Interviewer: A tryptophan sits beside two phenylalanines in a lysine-rich loop of our target, a DUF2141 domain-containing protein from Psychrilyobacter. The binder is a helical minibinder of 85 residues.

Target sequence: MKYFLFFLFFINIKSYPFQIEVVNITDKKASVYIVVFDHKDGFPFKGEKGIFKWKGTPAEAEKGVSTGLPDGNYAVAVFQDTDGNGELTKWFFGKPREPYGLLGAVEKPKKKPDFSENSKKISRDSVLQIRLWEP

Starting binder: EYLSEEEKEKKFNEYKKYIEKFDEELAEEYAEDVKELFDIFSKEDYEKLEEFVEKAEKVENPEEFKELIDEFADVLWELIEEAEQ

The two are predicted to dock like this:
Amino acid sequence: MKYFLFFLFFINIKSYPFQIEVVNITDKKASVYIVVFDHKDGFPFKGEKGIFKWKGTPAEAEKGVSTGLPDGNYAVAVFQDTDGNGELTKWFFGKPREPYGLLGAVEKPKKKPDFSENSKKISRDSVLQIRLWEP
Amino acid sequence: EYLSEEEKEKKFNEYKKYIEKFDEELAEEYAEDVKELFDIFSKEDYEKLEEFVEKAEKVENPEEFKELIDEFADVLWELIEEAEQ
């Protein structure tokens, strides 16, 4: 019994992905998407260009999402799909029409997000909070 | 409400025509968005949109048009944020 619990503890300490917690989710039903980029192509909302992408419920996103990524420089974008079409609805120039968030945004963005300005050095043991903004 | 519905429709068709030369799918997205902007923009905001359109009339290829969109993206982003207040 004691050795079984000790073995499970060792397995858990091998997991070292940084986690993303999404806060200020006001729509408790719409799916939440998280996309992580290590490069500018497709940033911020083209999930197919990200190195990590996740879709889930508001409750799962609030609890935290493990990325499985090592230490590195990353930009993180989050959005909700409130109309259910599987993608972020946006204006032709790229402004979201649905709730969205960016790692490191301390106020609602007033201009198009840039990868180099939004990328952060992240250690794999970090827990990152990303606030959603209404569009 | 600085334009009548007829004036809005005329402007919509003019803007769409310039983009259709380069990218029919983009023209449709743009046209739908511009129709919505006529409902939320003030007269001053509309003057900024016309500045974009005037430059768009002079572009000669799709790459120049995409660059023009990027040039105006921050201005349009900020105008929509202010209009929603």
């Amino acid at each position: 019994m004691k050795y079984f619990l000790f073995f499970l503890f060792f397995i858990n300490i091998k997991s070292y992905p940084f986690q993303i917690e999404v806060v200020n989710i006001t729509d408790k039903k719409a799916s939440v998407y998280i996309v992580v980029f290590d490069h500018k192509d497709g940033f911020p909302f083209k999930g197919e260009k990200g190195i990590f992408k996740w879709k889930g419920t508001p409750a799962e996103a609030e609890k935290g999402v493990s990325t499985g990524l090592p230490d590195g420089n990353y930009a993180v974008a989050v959005f909700q799909d409130t109309d259910g079409n599987g993608e972020l609805t946006k204006w032709f120039f790229g402004k979201p029409r649905e709730p969205y968030g960016l790692l490191g945004a301390v106020e609602k963005p007033k201009k198009k997000p840039d990868f180099s300005e939004n990328s952060k050095k992240i250690s794999r043991d970090s827990v990152l909070q990303i606030r959603l903004w209404e569009p | 409400e600085y334009l009548s519905e007829e004036e809005k429709e005329k402007k919509f068709n003019e803007y769409k025509k310039y983009i259709e030369k380069f990218d029919e799918e983009l023209a449709e997205e743009y046209a739908e968005d511009v129709k919505e902007l006529f409902d939320i923009f003030s007269k001053e905001d509309y003057e900024k949109l016309e500045e974009f359109v005037e430059k768009a009339e002079k572009v000669e290829n799709p790459e120049e048009f995409k660059e023009l969109i990027d040039e105006f993206a921050d201005v349009l982003w900020e105008l929509i944020e202010e209009a929603e207040q």

What kind of evidence do we have?

Designer: Every structure and binding outcome here is computed, not measured. In the starting model, binder helices 2 and 4 flank the target's W91, F92 and F93, and helix 4 also runs along its K108 to P113 loop. Each mutant is compared with the parent, the best design so far.

Interviewer: The binder's D74, in helix 4, lies against target K111 and hydrogen bonds to the backbone of K112. What is expected of D74N?

Designer: Binding is likely comparable to the parent's. Asparagine loses the K111 contact but keeps the hydrogen bond, suggesting the charge is dispensable.

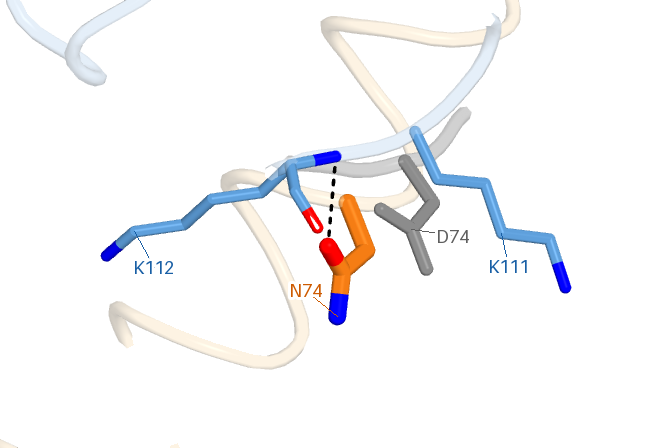
D74N near target K111 and K112, with the old side chain gray, the new one orange and target residues blue. The close-ups each come from a single predicted structure, whose polar contacts are dashed; the text goes by what most predictions agree on, which may be fewer bonds.

Interviewer: Does D74E, a longer acid at that spot, weaken or strengthen the grip?

Designer: Neither, by prediction. Glutamate only grazes K112, so even the hydrogen bond seems optional. D74 stays.

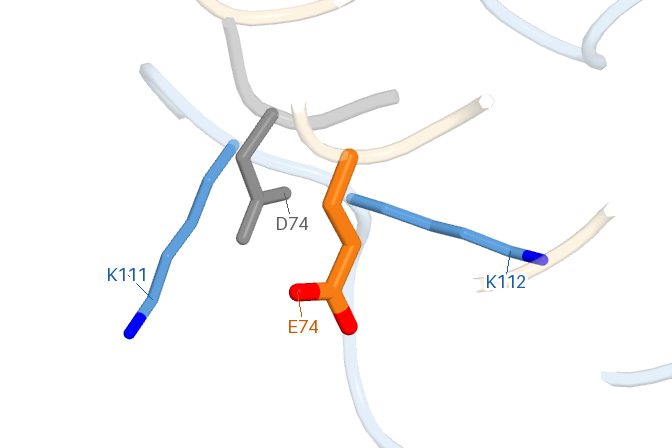
D74E beside target K111 and K112.

Interviewer: The binder's E29, in helix 2, has no steady contact with the target. Should E29K keep, gain or lose binding?

Designer: It is predicted to gain, and becomes the parent. Lysine hydrogen bonds to the backbone of target K90, probably adding an anchor beside the aromatic residues.

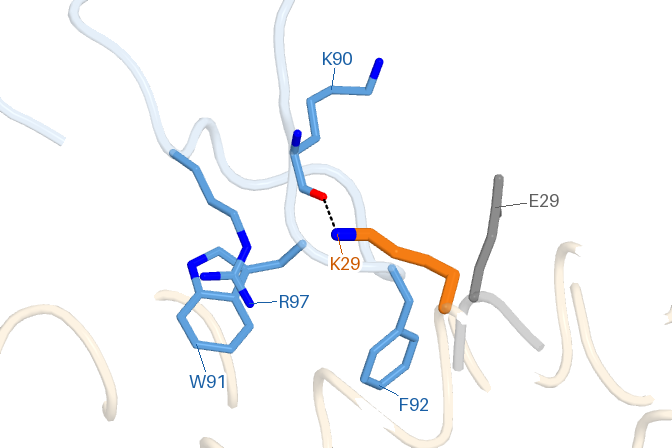
E29K with target K90, W91, F92 and R97.

Interviewer: L37, in the same helix, rests on target W91. Does L37F reduce binding?

Designer: Yes, the predicted drop is large. Phenylalanine reaches both W91 and F92, but the binder's F52 and I69 lose their target contacts. The bigger ring may disturb how the loop sits.

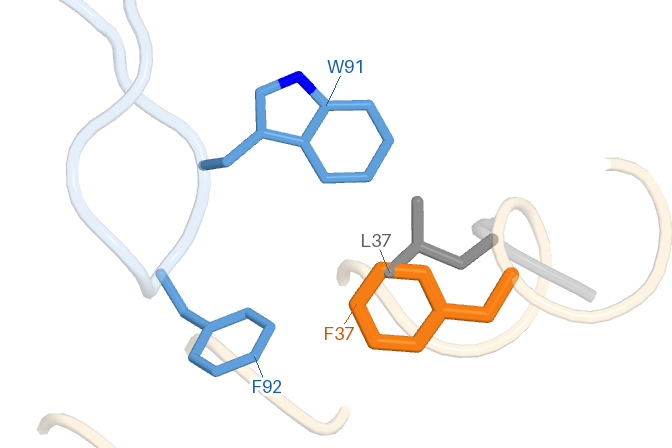
L37F next to target W91 and F92.

Interviewer: D33, also in helix 2, touches target W91 and F92, hydrogen bonds to the F92 backbone and forms a salt bridge with R97. Would binding suffer with D33E?

Designer: No, it is expected to hold steady. Glutamate preserves all those interactions, so the extra length seems tolerable in this parent. D33 stays.

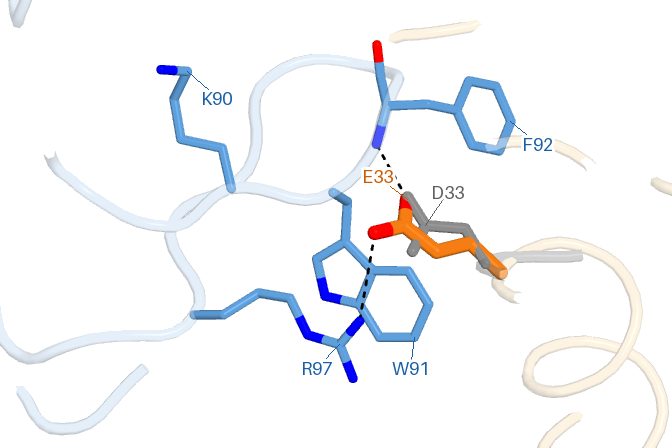
D33E among target K90, W91, F92 and R97.

Interviewer: The binder's E36 lies against target W91 and also pairs with R97. What is the outlook for E36K?

Designer: Binding is likely much impaired. Lysine still touches W91, but puts a positive charge beside R97, presumably trading attraction for repulsion.

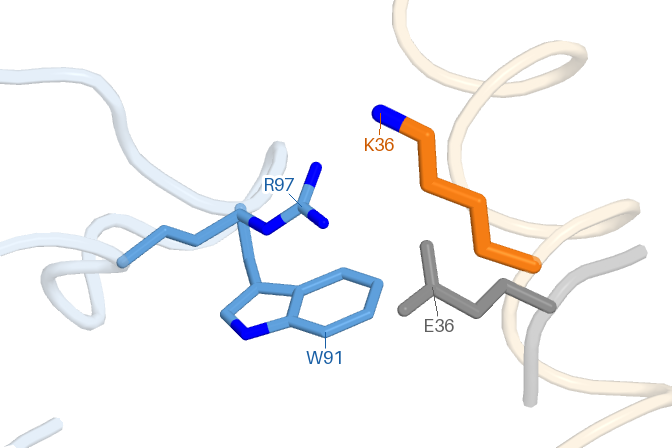
E36K facing target W91 and R97.

Interviewer: In this parent, F52 of helix 3 contacts target F92. Does F52D tighten or loosen the grip?

Designer: It loosens it, in the prediction. Aspartate makes no lasting target contact. A charge in place of a hydrophobic ring may also unsettle the binder's own packing.

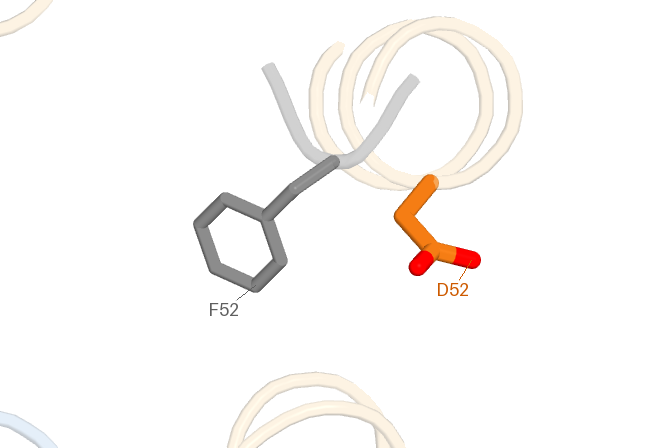
F52D, with the old binder laid onto the new pose and no target residue close enough to draw.

Interviewer: Back to D33, with its backbone hydrogen bond and R97 salt bridge. Is D33I expected to keep, gain or lose binding?

Designer: It is expected to lose a great deal, and the model finds no convincing way to dock it. Isoleucine can supply neither polar interaction, which is a plausible cause.

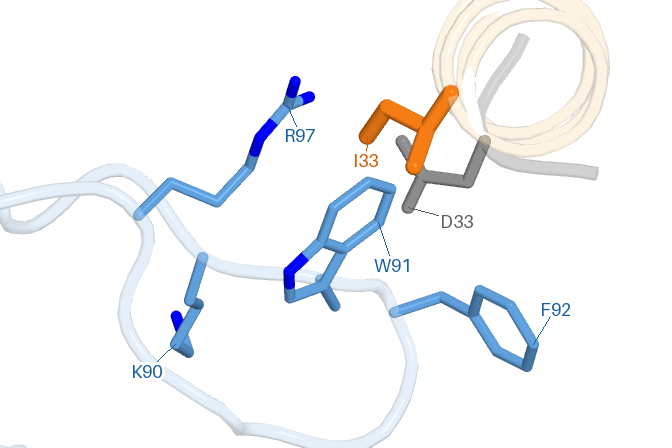
D33I with target K90, W91, F92 and R97.

Interviewer: The binder's K29 holds the backbone of target K90. Does K29Y reduce binding?

Designer: Yes, predicted binding falls. Tyrosine loses that hydrogen bond and only brushes F92. Of the three residues seen here, lysine alone makes the bond, which supports its role as an anchor.

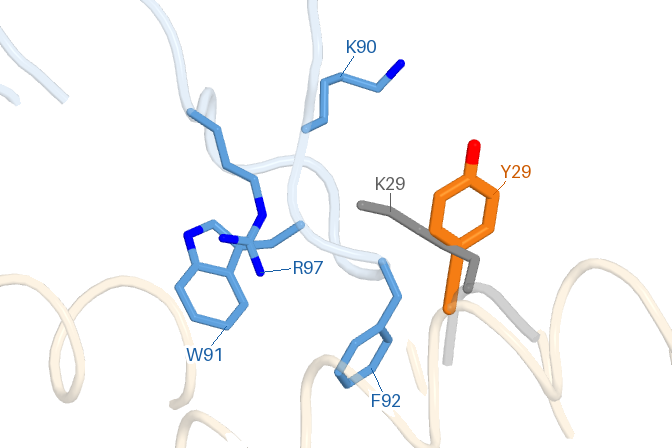
K29Y near target K90, W91, F92 and R97.

Interviewer: F38, in helix 2, makes no regular target contact. Would binding suffer with F38Y?

Designer: No, it is predicted to improve, and this mutant becomes the parent, carrying E29K+F38Y. Tyrosine also stays off the target. Elsewhere, binder L26 and L76 gain contact with F92, and W77 with F93, while I40 leaves W91 and F52 and I69 leave F92. The effect may be indirect; the contacts don't settle it.

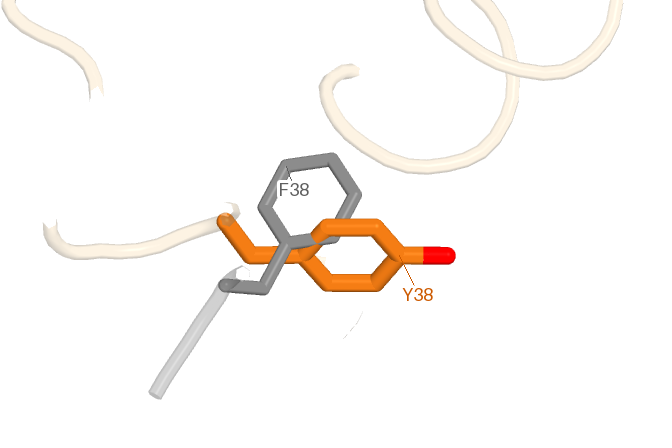
F38Y, with no target residue close enough to draw.

Interviewer: L76, in helix 4, now touches both target F92 and F93. What do you expect from L76A?

Designer: Binding is likely impaired. Alanine retains only F93, and is probably too small to cover both rings.

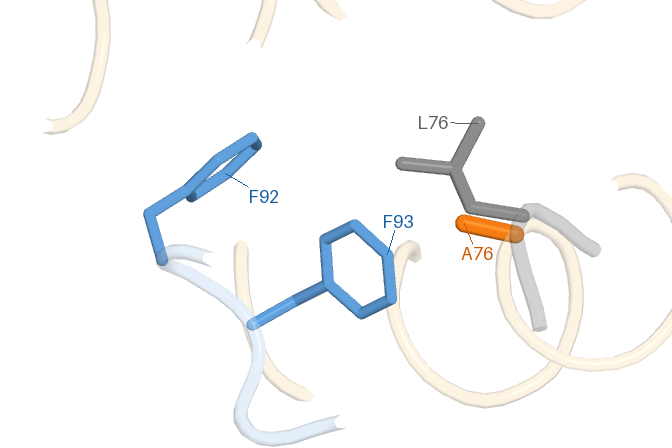
L76A beside target F92 and F93.

Interviewer: D33 has the same partners as before in this parent: W91, F92 and R97. Does D33E strengthen or weaken the grip here?

Designer: This time it is predicted to weaken it. Glutamate keeps the packing and backbone hydrogen bond but loses the R97 salt bridge. The longer acid seems acceptable only when that pairing survives.

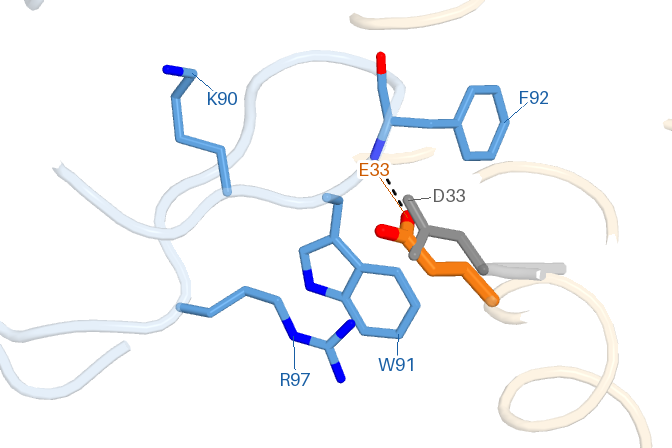
D33E in the F38Y background, with target K90, W91, F92 and R97.

Interviewer: The binder's Y30, in helix 2, leans on target F92. Should Y30F keep, gain or lose binding?

Designer: It is likely to lose binding. The ring still meets F92, although binder L26 no longer does. The hydroxyl seems to matter, but the contacts don't show why.

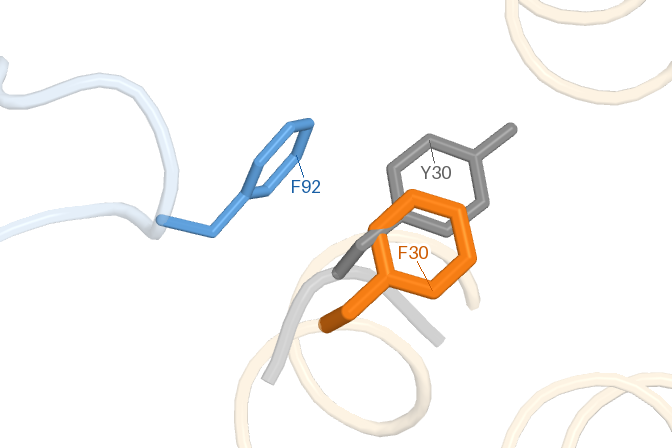
Y30F against target F92.

Interviewer: E81, in helix 4, lies along target K95 and K108 and forms salt bridges with both. Does E81S reduce binding?

Designer: Yes, according to the prediction. Serine only skims K95, P109 and K110. The binder's E84 picks up a salt bridge to K95, apparently too little to replace the lost contact.

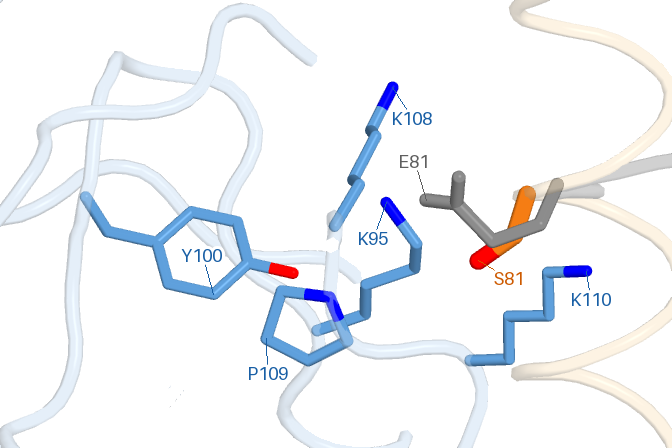
E81S with target K95, Y100, K108, P109 and K110.

Interviewer: If D33, the partner of target W91, F92 and R97, were changed by D33Y, would binding suffer?

Designer: Yes, it is expected to suffer badly. Tyrosine touches all three and hydrogen bonds to the K90 backbone, but the F92 hydrogen bond and R97 salt bridge disappear, as does K29's hold on K90. Added bulk seems a poor substitute for a well-placed acid.

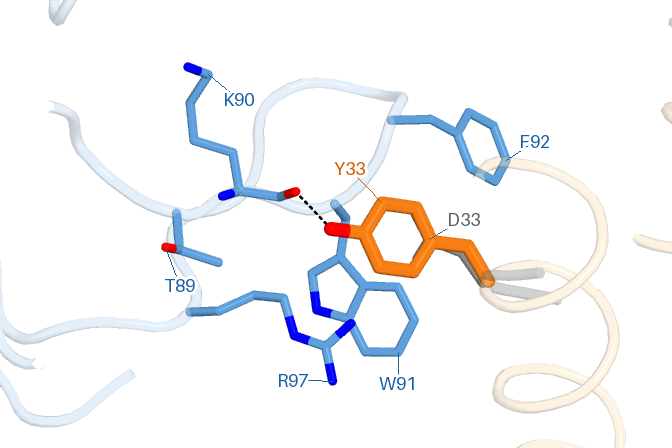
D33Y among target T89, K90, W91, F92 and R97.

Interviewer: Take Y30 again, with its ring on target F92. What is expected of Y30R?

Designer: Binding is likely far below the parent's. Arginine still reaches F92, but binder L26 and K29 lose their target contacts. A flexible, charged chain probably supports this aromatic patch poorly.

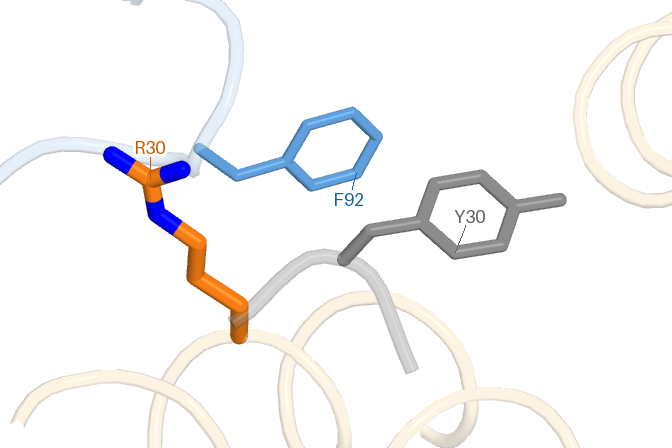
Y30R against target F92.

Interviewer: E78, in helix 4, has only a glancing contact with target K110. Does E78P weaken or strengthen the grip?

Designer: It weakens it greatly, in the model. Proline grazes K110 too, but D74 loses its hydrogen bond to K112. Proline lacks the backbone NH a helix needs, so it may distort this one right beside W77, the binder residue that reaches across both target loops.

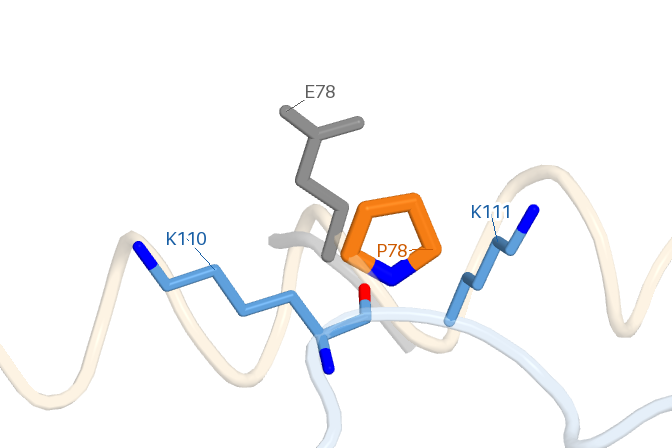
E78P near target K110 and K111.

Interviewer: The binder's L26, in helix 2, contacts target F92. Is L26F likely to keep, gain or lose binding?

Designer: Likely to keep it. Phenylalanine also meets F92, and gains and losses among other contacts may cancel out. L26 stays.

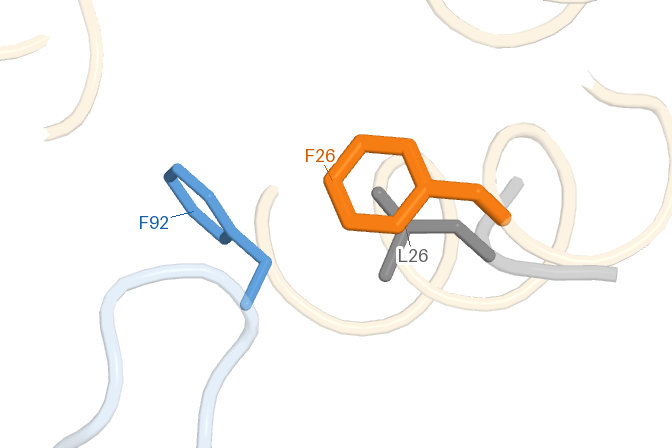
L26F beside target F92, with the old binder laid onto the new pose.

Interviewer: Return to E81 and its salt bridges with target K95 and K108. Does E81W reduce binding?

Designer: No, predicted binding increases, and this mutant becomes the parent. Tryptophan lies against K108 and K110 and hydrogen bonds to the K108 backbone, while binder E84 pairs with K95. Serine also allowed that E84 pairing, so the difference probably comes from the broad ring covering the lysines' hydrocarbon stems and bonding to the backbone.

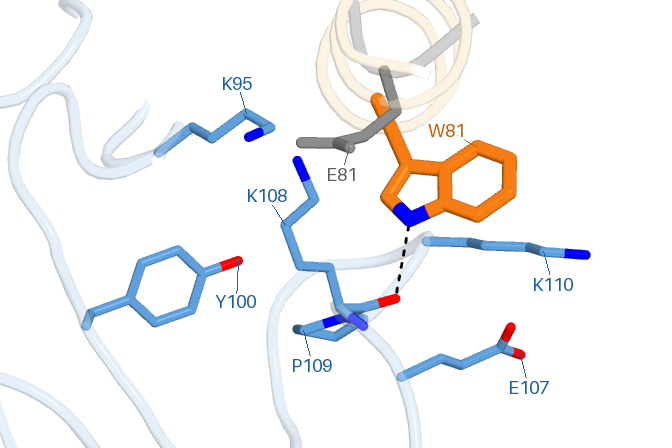
E81W with target K95, Y100, E107, K108, P109 and K110.

Interviewer: Which design is best overall?

Designer: The one carrying E29K+F38Y+E81W. Its predicted binding is far better than the start's, and its modelled interface is confident.

Final binder: EYLSEEEKEKKFNEYKKYIEKFDEELAEKYAEDVKELYDIFSKEDYEKLEEFVEKAEKVENPEEFKELIDEFADVLWELIWEAEQ

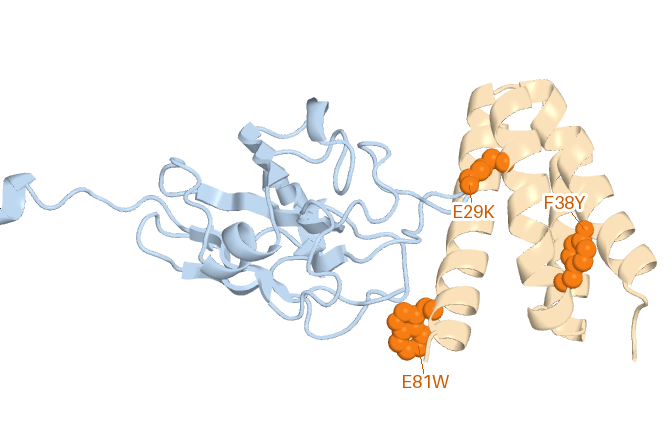
The whole final complex, with the target pale blue, the binder pale orange and side chains that differ from the start as orange spheres.

Interviewer: So what does this target want from a binder?

Designer: The predictions favor a hydrophobic cradle for target W91, F92 and F93, with tyrosine at binder position 30, leucine at 37 and 76, and leucine or phenylalanine at 26. Phenylalanine is preferred to aspartate at 52, and tyrosine to phenylalanine at 38, away from the interface. Around the cradle, they favor acids at 33 and 36 for target R97, with aspartate the safer choice at 33, and lysine at 29 for the K90 backbone.

Along the target's lysine-rich stretch, they favor an intact helix 4 with tryptophan at 81. Binder W77, I80 and E84 also carry the modelled interface, though no mutant tests them, while position 74 tolerates asparagine or glutamate. The predictions argue against a positive charge at 30 or 36, losing the acid at 33, a bulkier ring at 37, small side chains at 76 or 81, and proline at 78.